Design review of a minibinder against bacterial PRTRC system protein C

Target sequence: MALQVSGLPRKFEIKVGGTITTVDDPNPSLTPENVRDLLAVTYPEITSGSVQGPEMKKDCVLYKITSVVGVKG

Starting binder sequence: SQFMLKMRIRRAIRNWERKALRILKRGGMSKAFQPLVVNKAKERRAAYLAAPEVSEATVQRVLRRNRERLNVMRRVLFGEEPQDDEDDDDDQ

In silico complex, binder last:
Amino acid sequence: MALQVSGLPRKFEIKVGGTITTVDDPNPSLTPENVRDLLAVTYPEITSGSVQGPEMKKDCVLYKITSVVGVKG
Amino acid sequence: SQFMLKMRIRRAIRNWERKALRILKRGGMSKAFQPLVVNKAKERRAAYLAAPEVSEATVQRVLRRNRERLNVMRRVLFGEEPQDDEDDDDDQ
Repeated sequence: MALQVSGLPRKFEIKVGGTITTVDDPNPSLTPENVRDLLAVTYPEITSGSVQGPEMKKDCVLYKITSVVGVKG
Repeated sequence: SQFMLKMRIRRAIRNWERKALRILKRGGMSKAFQPLVVNKAKERRAAYLAAPEVSEATVQRVLRRNRERLNVMRRVLFGEEPQDDEDDDDDQ
């Protein structure tokens, strides 16, 4: 099982209403989808949103979570 | 009265905040998630305080949504089932 690619920390970027919020990895044992589900508790716009990544950066592994297109309203 | 209903909603949201923070701490979550819960609770309280009218149905909806949100957190962090109906509320 290929574990740590580099030991770099993970970061999660969410975009809600044009605002970008970056959250540090809450728990390395959680899947990116689990992290999305937890964030959706506070940002319901990303419920079932797409998790993009990993993207290798200089100092982290970045995941991007996009909101569901067409927030009904 | 509208005042009593809004105070019940405010208390319910405060209770949700406290329970959610406790779940996050027990789940080993980093401090990065705690401000998200605190800010969401502040936003929810402000919205209901500013609402022109709330009802008993509003209170019940808040309570149901609070439970649903806590159950998501428990499932993700601990694998717990959503139908835990035990009386383990710290709020006396």

All structures and effects on binding described here were predicted by computer, and none was measured.

1. The first round, W16F+A32K, was predicted to boost binding greatly over the starting design. Ala32, in the binder's second helix, had no steady partner, whereas lysine there formed a salt bridge with target Asp24. Binder position 16, in the first helix, only grazed target Val41 with either ring. Nearby, binder Met29 gained target Asn27, binder Phe33 lost target Val23, and binder Leu36 traded its packing against target Thr42 and Tyr43 for a backbone hydrogen bond to that threonine. The new charge pair was a plausible source of the gain, but neither edit was tried alone. Both were carried forward, and this design became the parent.

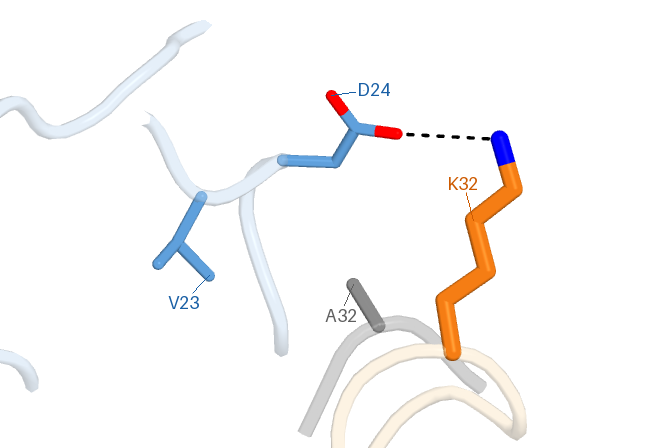
A32K beside target Val23 and Asp24, with the old side chain in gray, the new one in orange and target residues in blue. The close-ups each come from a single predicted structure, whose polar contacts are dashed; the text goes by what most predictions agree on, which may be fewer bonds.

2. With R65H, in the binder's third helix, predicted binding was sharply reduced. The long arginine had just reached target Pro44, and the shorter histidine found no steady contact. Binder Met29 also lost target Asn27 and Leu30, and the hydrogen bond from binder Leu36 to target Thr42 disappeared. The faint contact at the edited site hardly explained so large a drop.

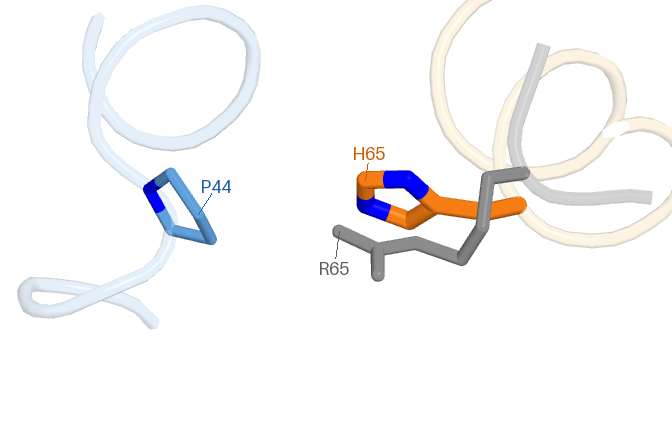
R65H shown with target Pro44.

3. V72R, further along the third helix, was predicted to destabilize the complex severely. Valine had rested against target Asp37 and Val41, while arginine kept only the aspartate and formed no salt bridge with it. Binder Phe16 picked up target Val41, but backbone hydrogen bonds to target Asn27 and Thr42 were lost, along with binder Met29's contact with target Leu30. A compact nonpolar side chain probably suited this spot better than a long charged one.

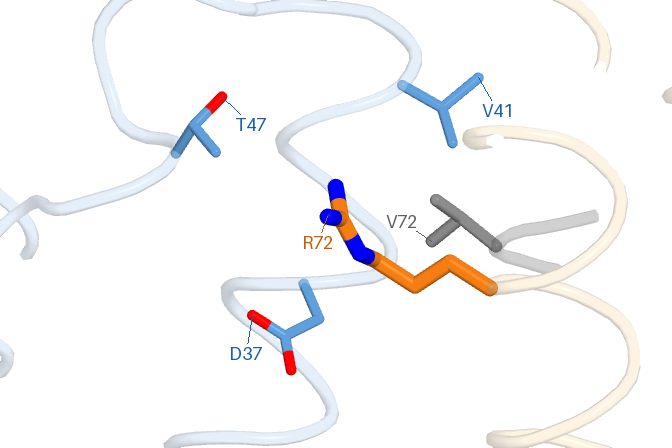
V72R with target Asp37, Val41 and Thr47.

4. The L36A+K40R design, edited twice in the second helix, was predicted to bind much worse than the parent. Leucine had touched target Val23 and hydrogen-bonded through its backbone to target Thr42, whereas alanine simply lay against the threonine. At binder position 40, lysine's contact with target Thr42 gave way to an arginine contact with target Pro44. Binder Met29 also lost target Asn27 and Leu30. The smaller nonpolar surface of alanine may have mattered, though the two edits could not be separated.

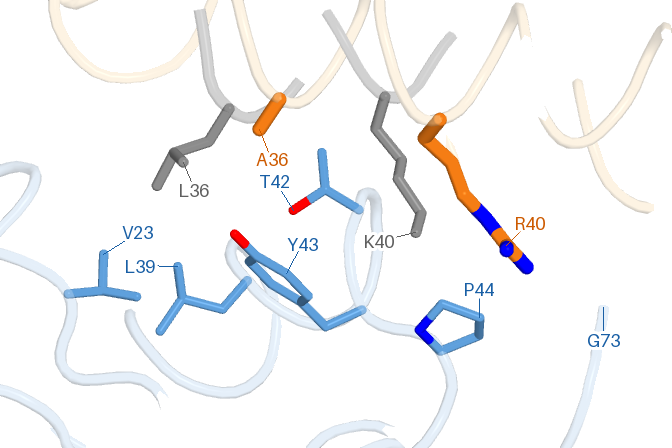
L36A+K40R among target residues including Val23, Thr42, Tyr43 and Pro44.

5. V72H was predicted to diminish binding greatly. The parent's valine had packed against target Asp37 and Val41, but the variant could not be placed reliably on the target, leaving no new contacts to read. Together with round 3, this suggested that the position tolerated larger, polar side chains poorly.

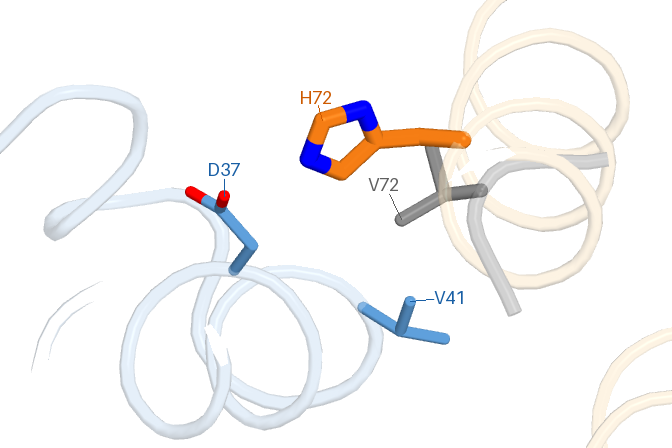
V72H with target Asp37 and Val41.

6. Predicted binding fell steeply with K31L+R69K. Binder position 31, in the second helix, had no steady contact before or after, and lysine at position 69, in the third, lay against target Val41 as arginine had. Binder Met29 lost target Leu30, and binder Leu36 lost its hydrogen bond to target Thr42. Contacts at the edited sites did not account for the result.

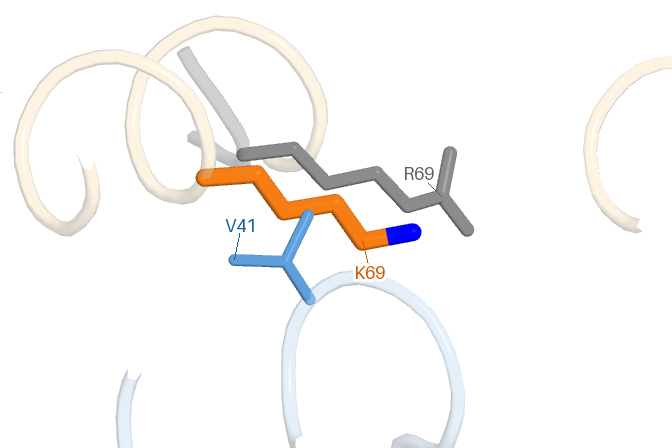
R69K next to target Val41.

7. P35R, in the second helix, was predicted to stabilize the complex. Neither proline nor arginine made steady contact with the target, but the neighboring binder Leu36 exchanged its backbone hydrogen bond for packing against target Thr42 and Tyr43, and binder Lys40 also reached that tyrosine. Proline lacks the amide hydrogen used in helical hydrogen bonds, so replacing it may have let this stretch settle more favorably against the target. The edit was kept, making W16F+A32K+P35R the parent.

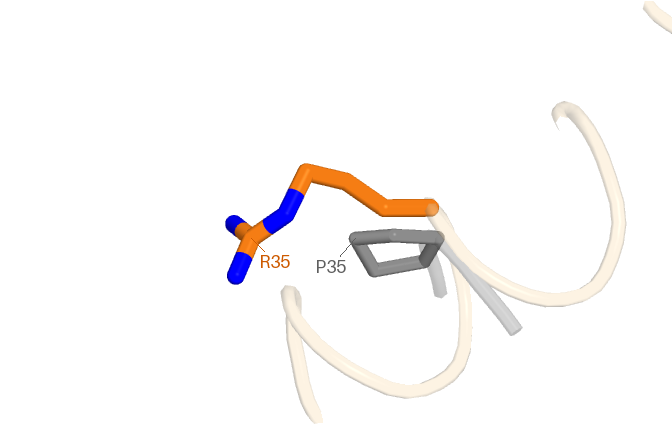
P35R, with no target residue near enough to be drawn.

8. V37L+V76F was predicted to bind far worse than the new parent. Binder Val37, in the second helix, had only brushed target Thr42, while binder Val76, in the third, had sat against target Asn34 and Leu38. No dependable arrangement of the complex emerged for the variant. Both edits added nonpolar bulk, so crowding at either site was a possible cause.

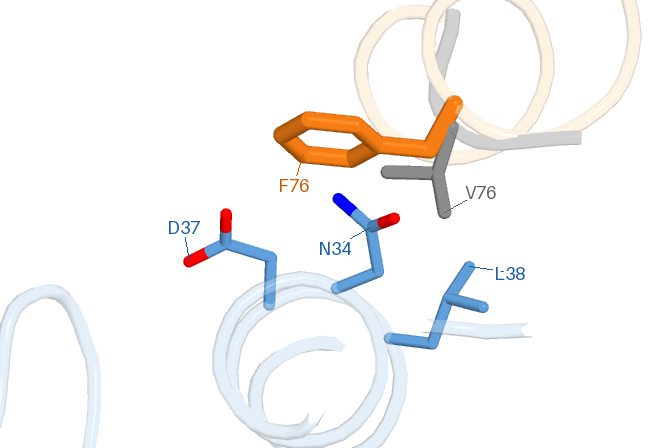
V76F with target Asn34, Asp37 and Leu38.

9. With L36Y, predicted binding was reduced. Leucine had packed against target Thr42 and Tyr43; the new tyrosine hydrogen-bonded to both but packed only against the latter. Binder Arg69 gained a hydrogen bond to the backbone of target Val41, while binder Leu77 lost target Leu38. The added hydrogen bonds apparently did not repay the lost packing, perhaps because polar groups must give up bonds to water to form them.

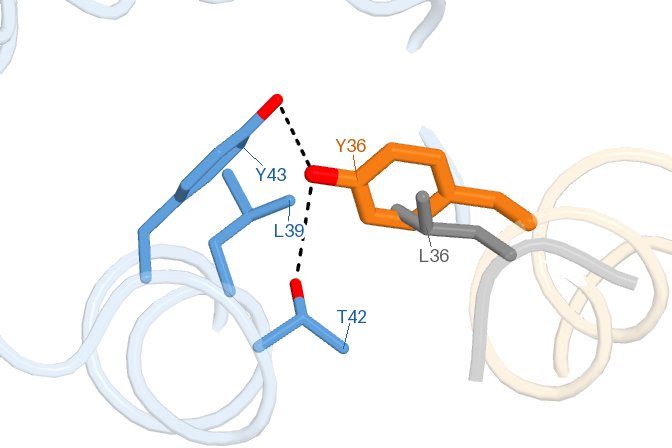
L36Y beside target Leu39, Thr42 and Tyr43.

10. F33Q+V37A, both in the second helix, was predicted to destabilize the complex strongly. Binder Phe33 had covered a nonpolar patch formed by target Pro26, Leu38 and Leu39, of which glutamine retained only the proline. Alanine at binder position 37 skimmed target Thr42 as valine had. Target Leu30 passed from binder Met29 to binder Val76, and binder Ser30 stopped packing against target Pro26. Loss of the ring's contact with the leucines was a likely cost, although the valine edit could also have contributed.

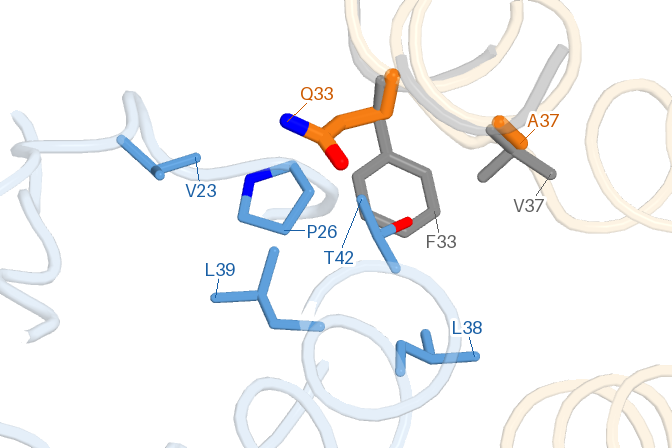
F33Q+V37A with target Val23, Pro26, Leu38, Leu39 and Thr42.

11. The M29Q+L36W design was predicted to bind much worse. Met29, in the loop before the binder's second helix, had spanned target Pro26, Asn27, Leu30 and Leu38, and binder Leu36 had lain against target Thr42 and Tyr43. The variant's placement was too uncertain to assign contacts. A polar amide on a largely nonpolar patch, an oversized ring in place of leucine, or both could have been responsible.

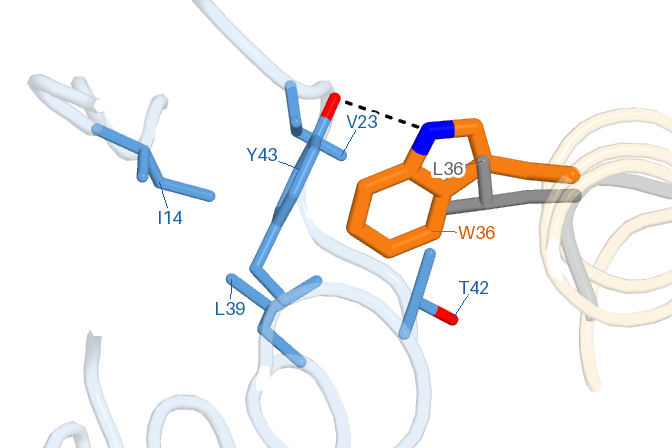
L36W with target Ile14, Val23, Leu39, Thr42 and Tyr43.

12. L36F was predicted to diminish binding sharply. Phenylalanine kept target Tyr43 but lost target Thr42. As in round 9, binder Arg69 gained a hydrogen bond to the backbone of target Val41 and binder Leu77 lost target Leu38; here binder Ser30 also lost its packing against target Pro26. A rigid ring seemed to fit less well than leucine, and tyrosine's hydrogen bonds may have softened that penalty in the earlier round.

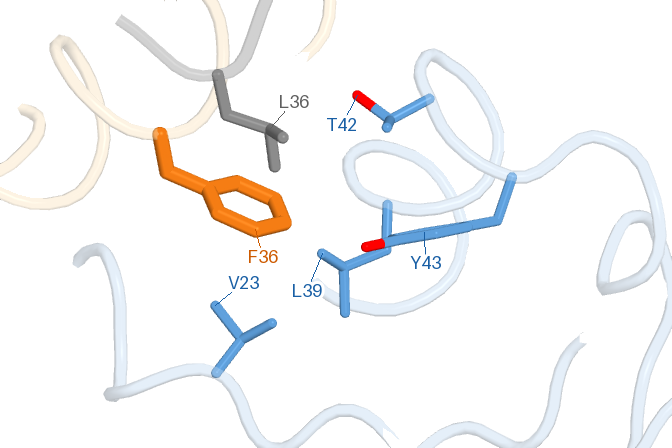
L36F with target Val23, Leu39, Thr42 and Tyr43.

13. Predicted binding was greatly reduced by V37D. The binder's valine had made only glancing contact with target Thr42, and aspartate was similarly marginal against target Val41 and Thr42, so the contacts explained little. A carboxylate may have been costly to shield from water beside these uncharged residues, and aspartate also tends to weaken helices.

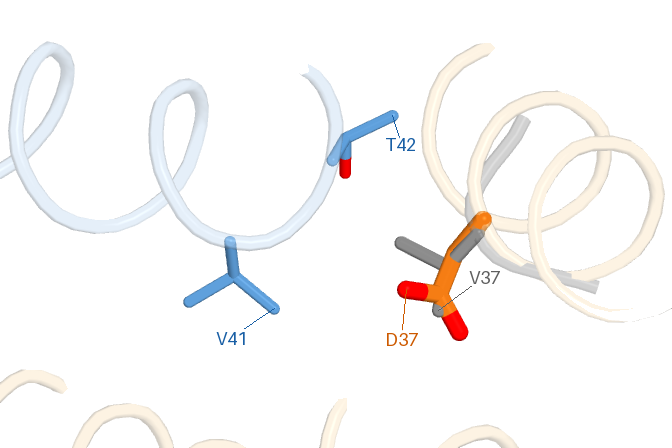
V37D near target Val41 and Thr42.

14. F33Y+R69L left predicted binding essentially unchanged. Tyrosine preserved the ring's contacts with target Pro26, Leu38 and Leu39, added target Thr42, and hydrogen-bonded to the backbone of target Leu38. Leucine at binder position 69 met target Val41 as arginine had, and binder Val37 settled against target Thr42. Both edits appeared tolerable because the existing packing survived, though opposing effects could have canceled. The parent was retained.

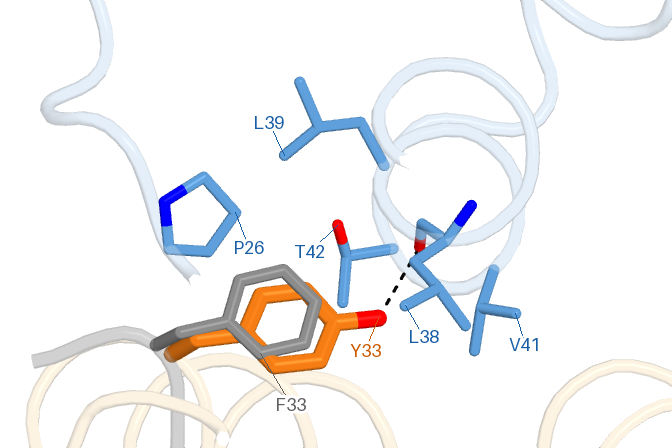
F33Y among target Pro26, Leu38, Leu39, Val41 and Thr42.

15. S30L+M73Q was predicted to bind worse. At binder loop position 30, leucine kept both the packing against target Pro26 and the hydrogen bond between their backbones. In the third helix, binder Met73 had bridged target Leu38 and Val41, but glutamine held only the leucine. Binder Leu36 and Leu77 lost target Thr42 and Leu38, respectively, while binder Arg69 gained a hydrogen bond to target Val41 and binder Val72 reached target Asp37. Thinner nonpolar packing was a reasonable explanation, without either edit being isolated.

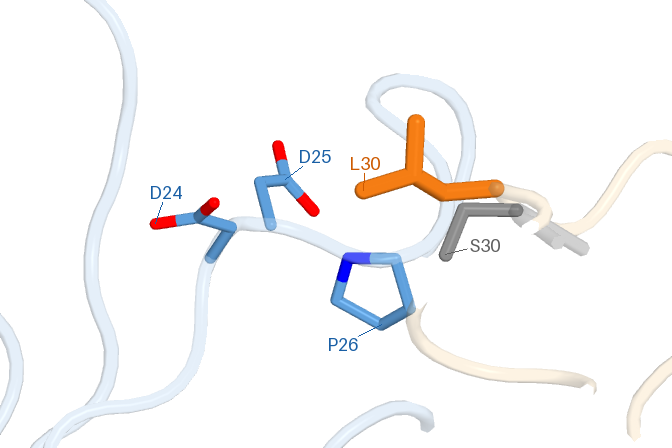
S30L beside target Asp24, Asp25 and Pro26.

16. G28M+F33M was predicted to destabilize the complex. Binder loop position 28 stayed at the fringe of target Pro26 and Asn27, and methionine at position 33 reached target Pro26, Leu38 and Leu39 just as phenylalanine had. The unchanged contacts offered no explanation. The loop may have needed glycine's backbone freedom, or a flexible chain may have filled the patch less well than a ring.

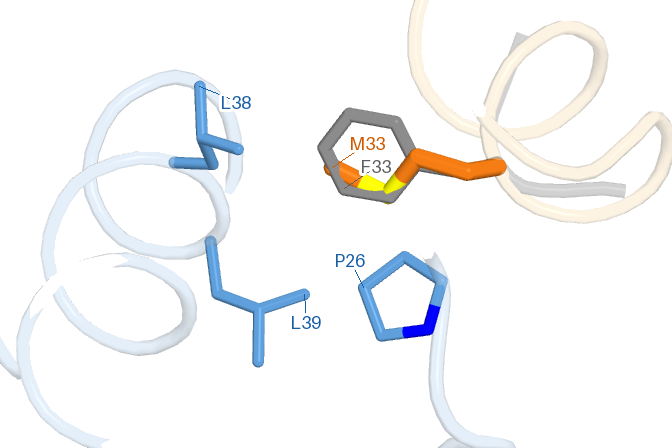
F33M with target Pro26, Leu38 and Leu39.

17. With K40T, predicted binding was about the same. Lysine had lain against target Thr42 and Tyr43, and the shorter threonine kept only the former. Neither the positive charge nor the reach to the tyrosine therefore seemed essential at this second-helix position. The edit was not carried forward.

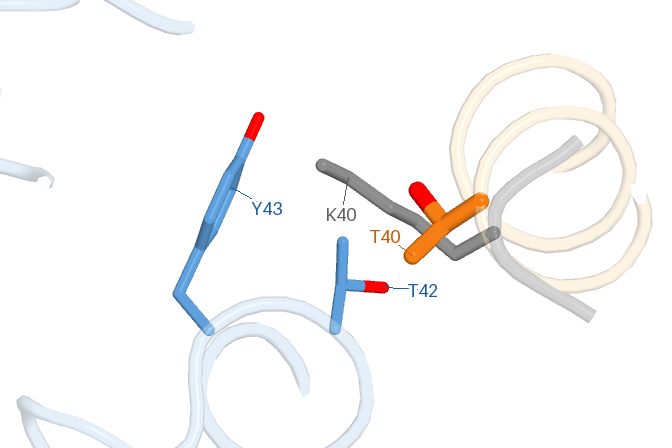
K40T beside target Thr42 and Tyr43.

The best design overall was the parent from round 7, W16F+A32K+P35R. It was predicted to bind far better than the starting design, and its interface was modelled with confidence.

Final binder sequence: SQFMLKMRIRRAIRNFERKALRILKRGGMSKKFQRLVVNKAKERRAAYLAAPEVSEATVQRVLRRNRERLNVMRRVLFGEEPQDDEDDDDDQ

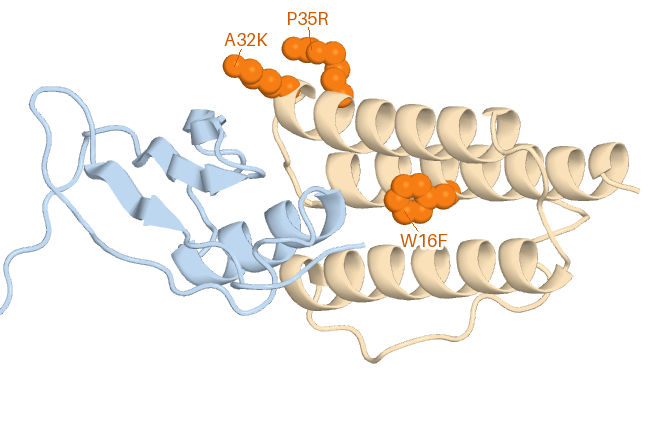
The whole final complex, with the target in pale blue, the binder in pale orange and side chains that differ from the start as orange spheres.

The predictions favored a binder that covered target Pro26, Leu30, Leu38, Leu39 and Val41 with closely fitted nonpolar side chains. Binder Met29 and Phe33 did this from the loop and second helix, and Val72, Met73, Val76 and Leu77 from the third helix. An aromatic ring appeared best at binder position 33, although every edit there came paired with another. Single edits supported valine over arginine or histidine at position 72, and leucine over aromatic rings at position 36, facing target Thr42 and Tyr43.

Around that core, the favored design paired binder Lys32 with target Asp24, made backbone hydrogen bonds from binder Gly27 and Ser30 to target Asn27 and Pro26, and had arginine in place of proline at binder position 35. Binder position 40 accepted threonine, and position 69 accepted leucine alongside F33Y. The predictions argued against aspartate at binder position 37 and histidine at 65, even though both sites lay at the margin of the interface. Less certainly, since the edits were paired, they also argued against glutamine at binder positions 29, 33 or 73, alanine at 36, and extra bulk at 37 or 76. Extra hydrogen bonds from side chains brought no predicted gain where nonpolar packing was lost along with them.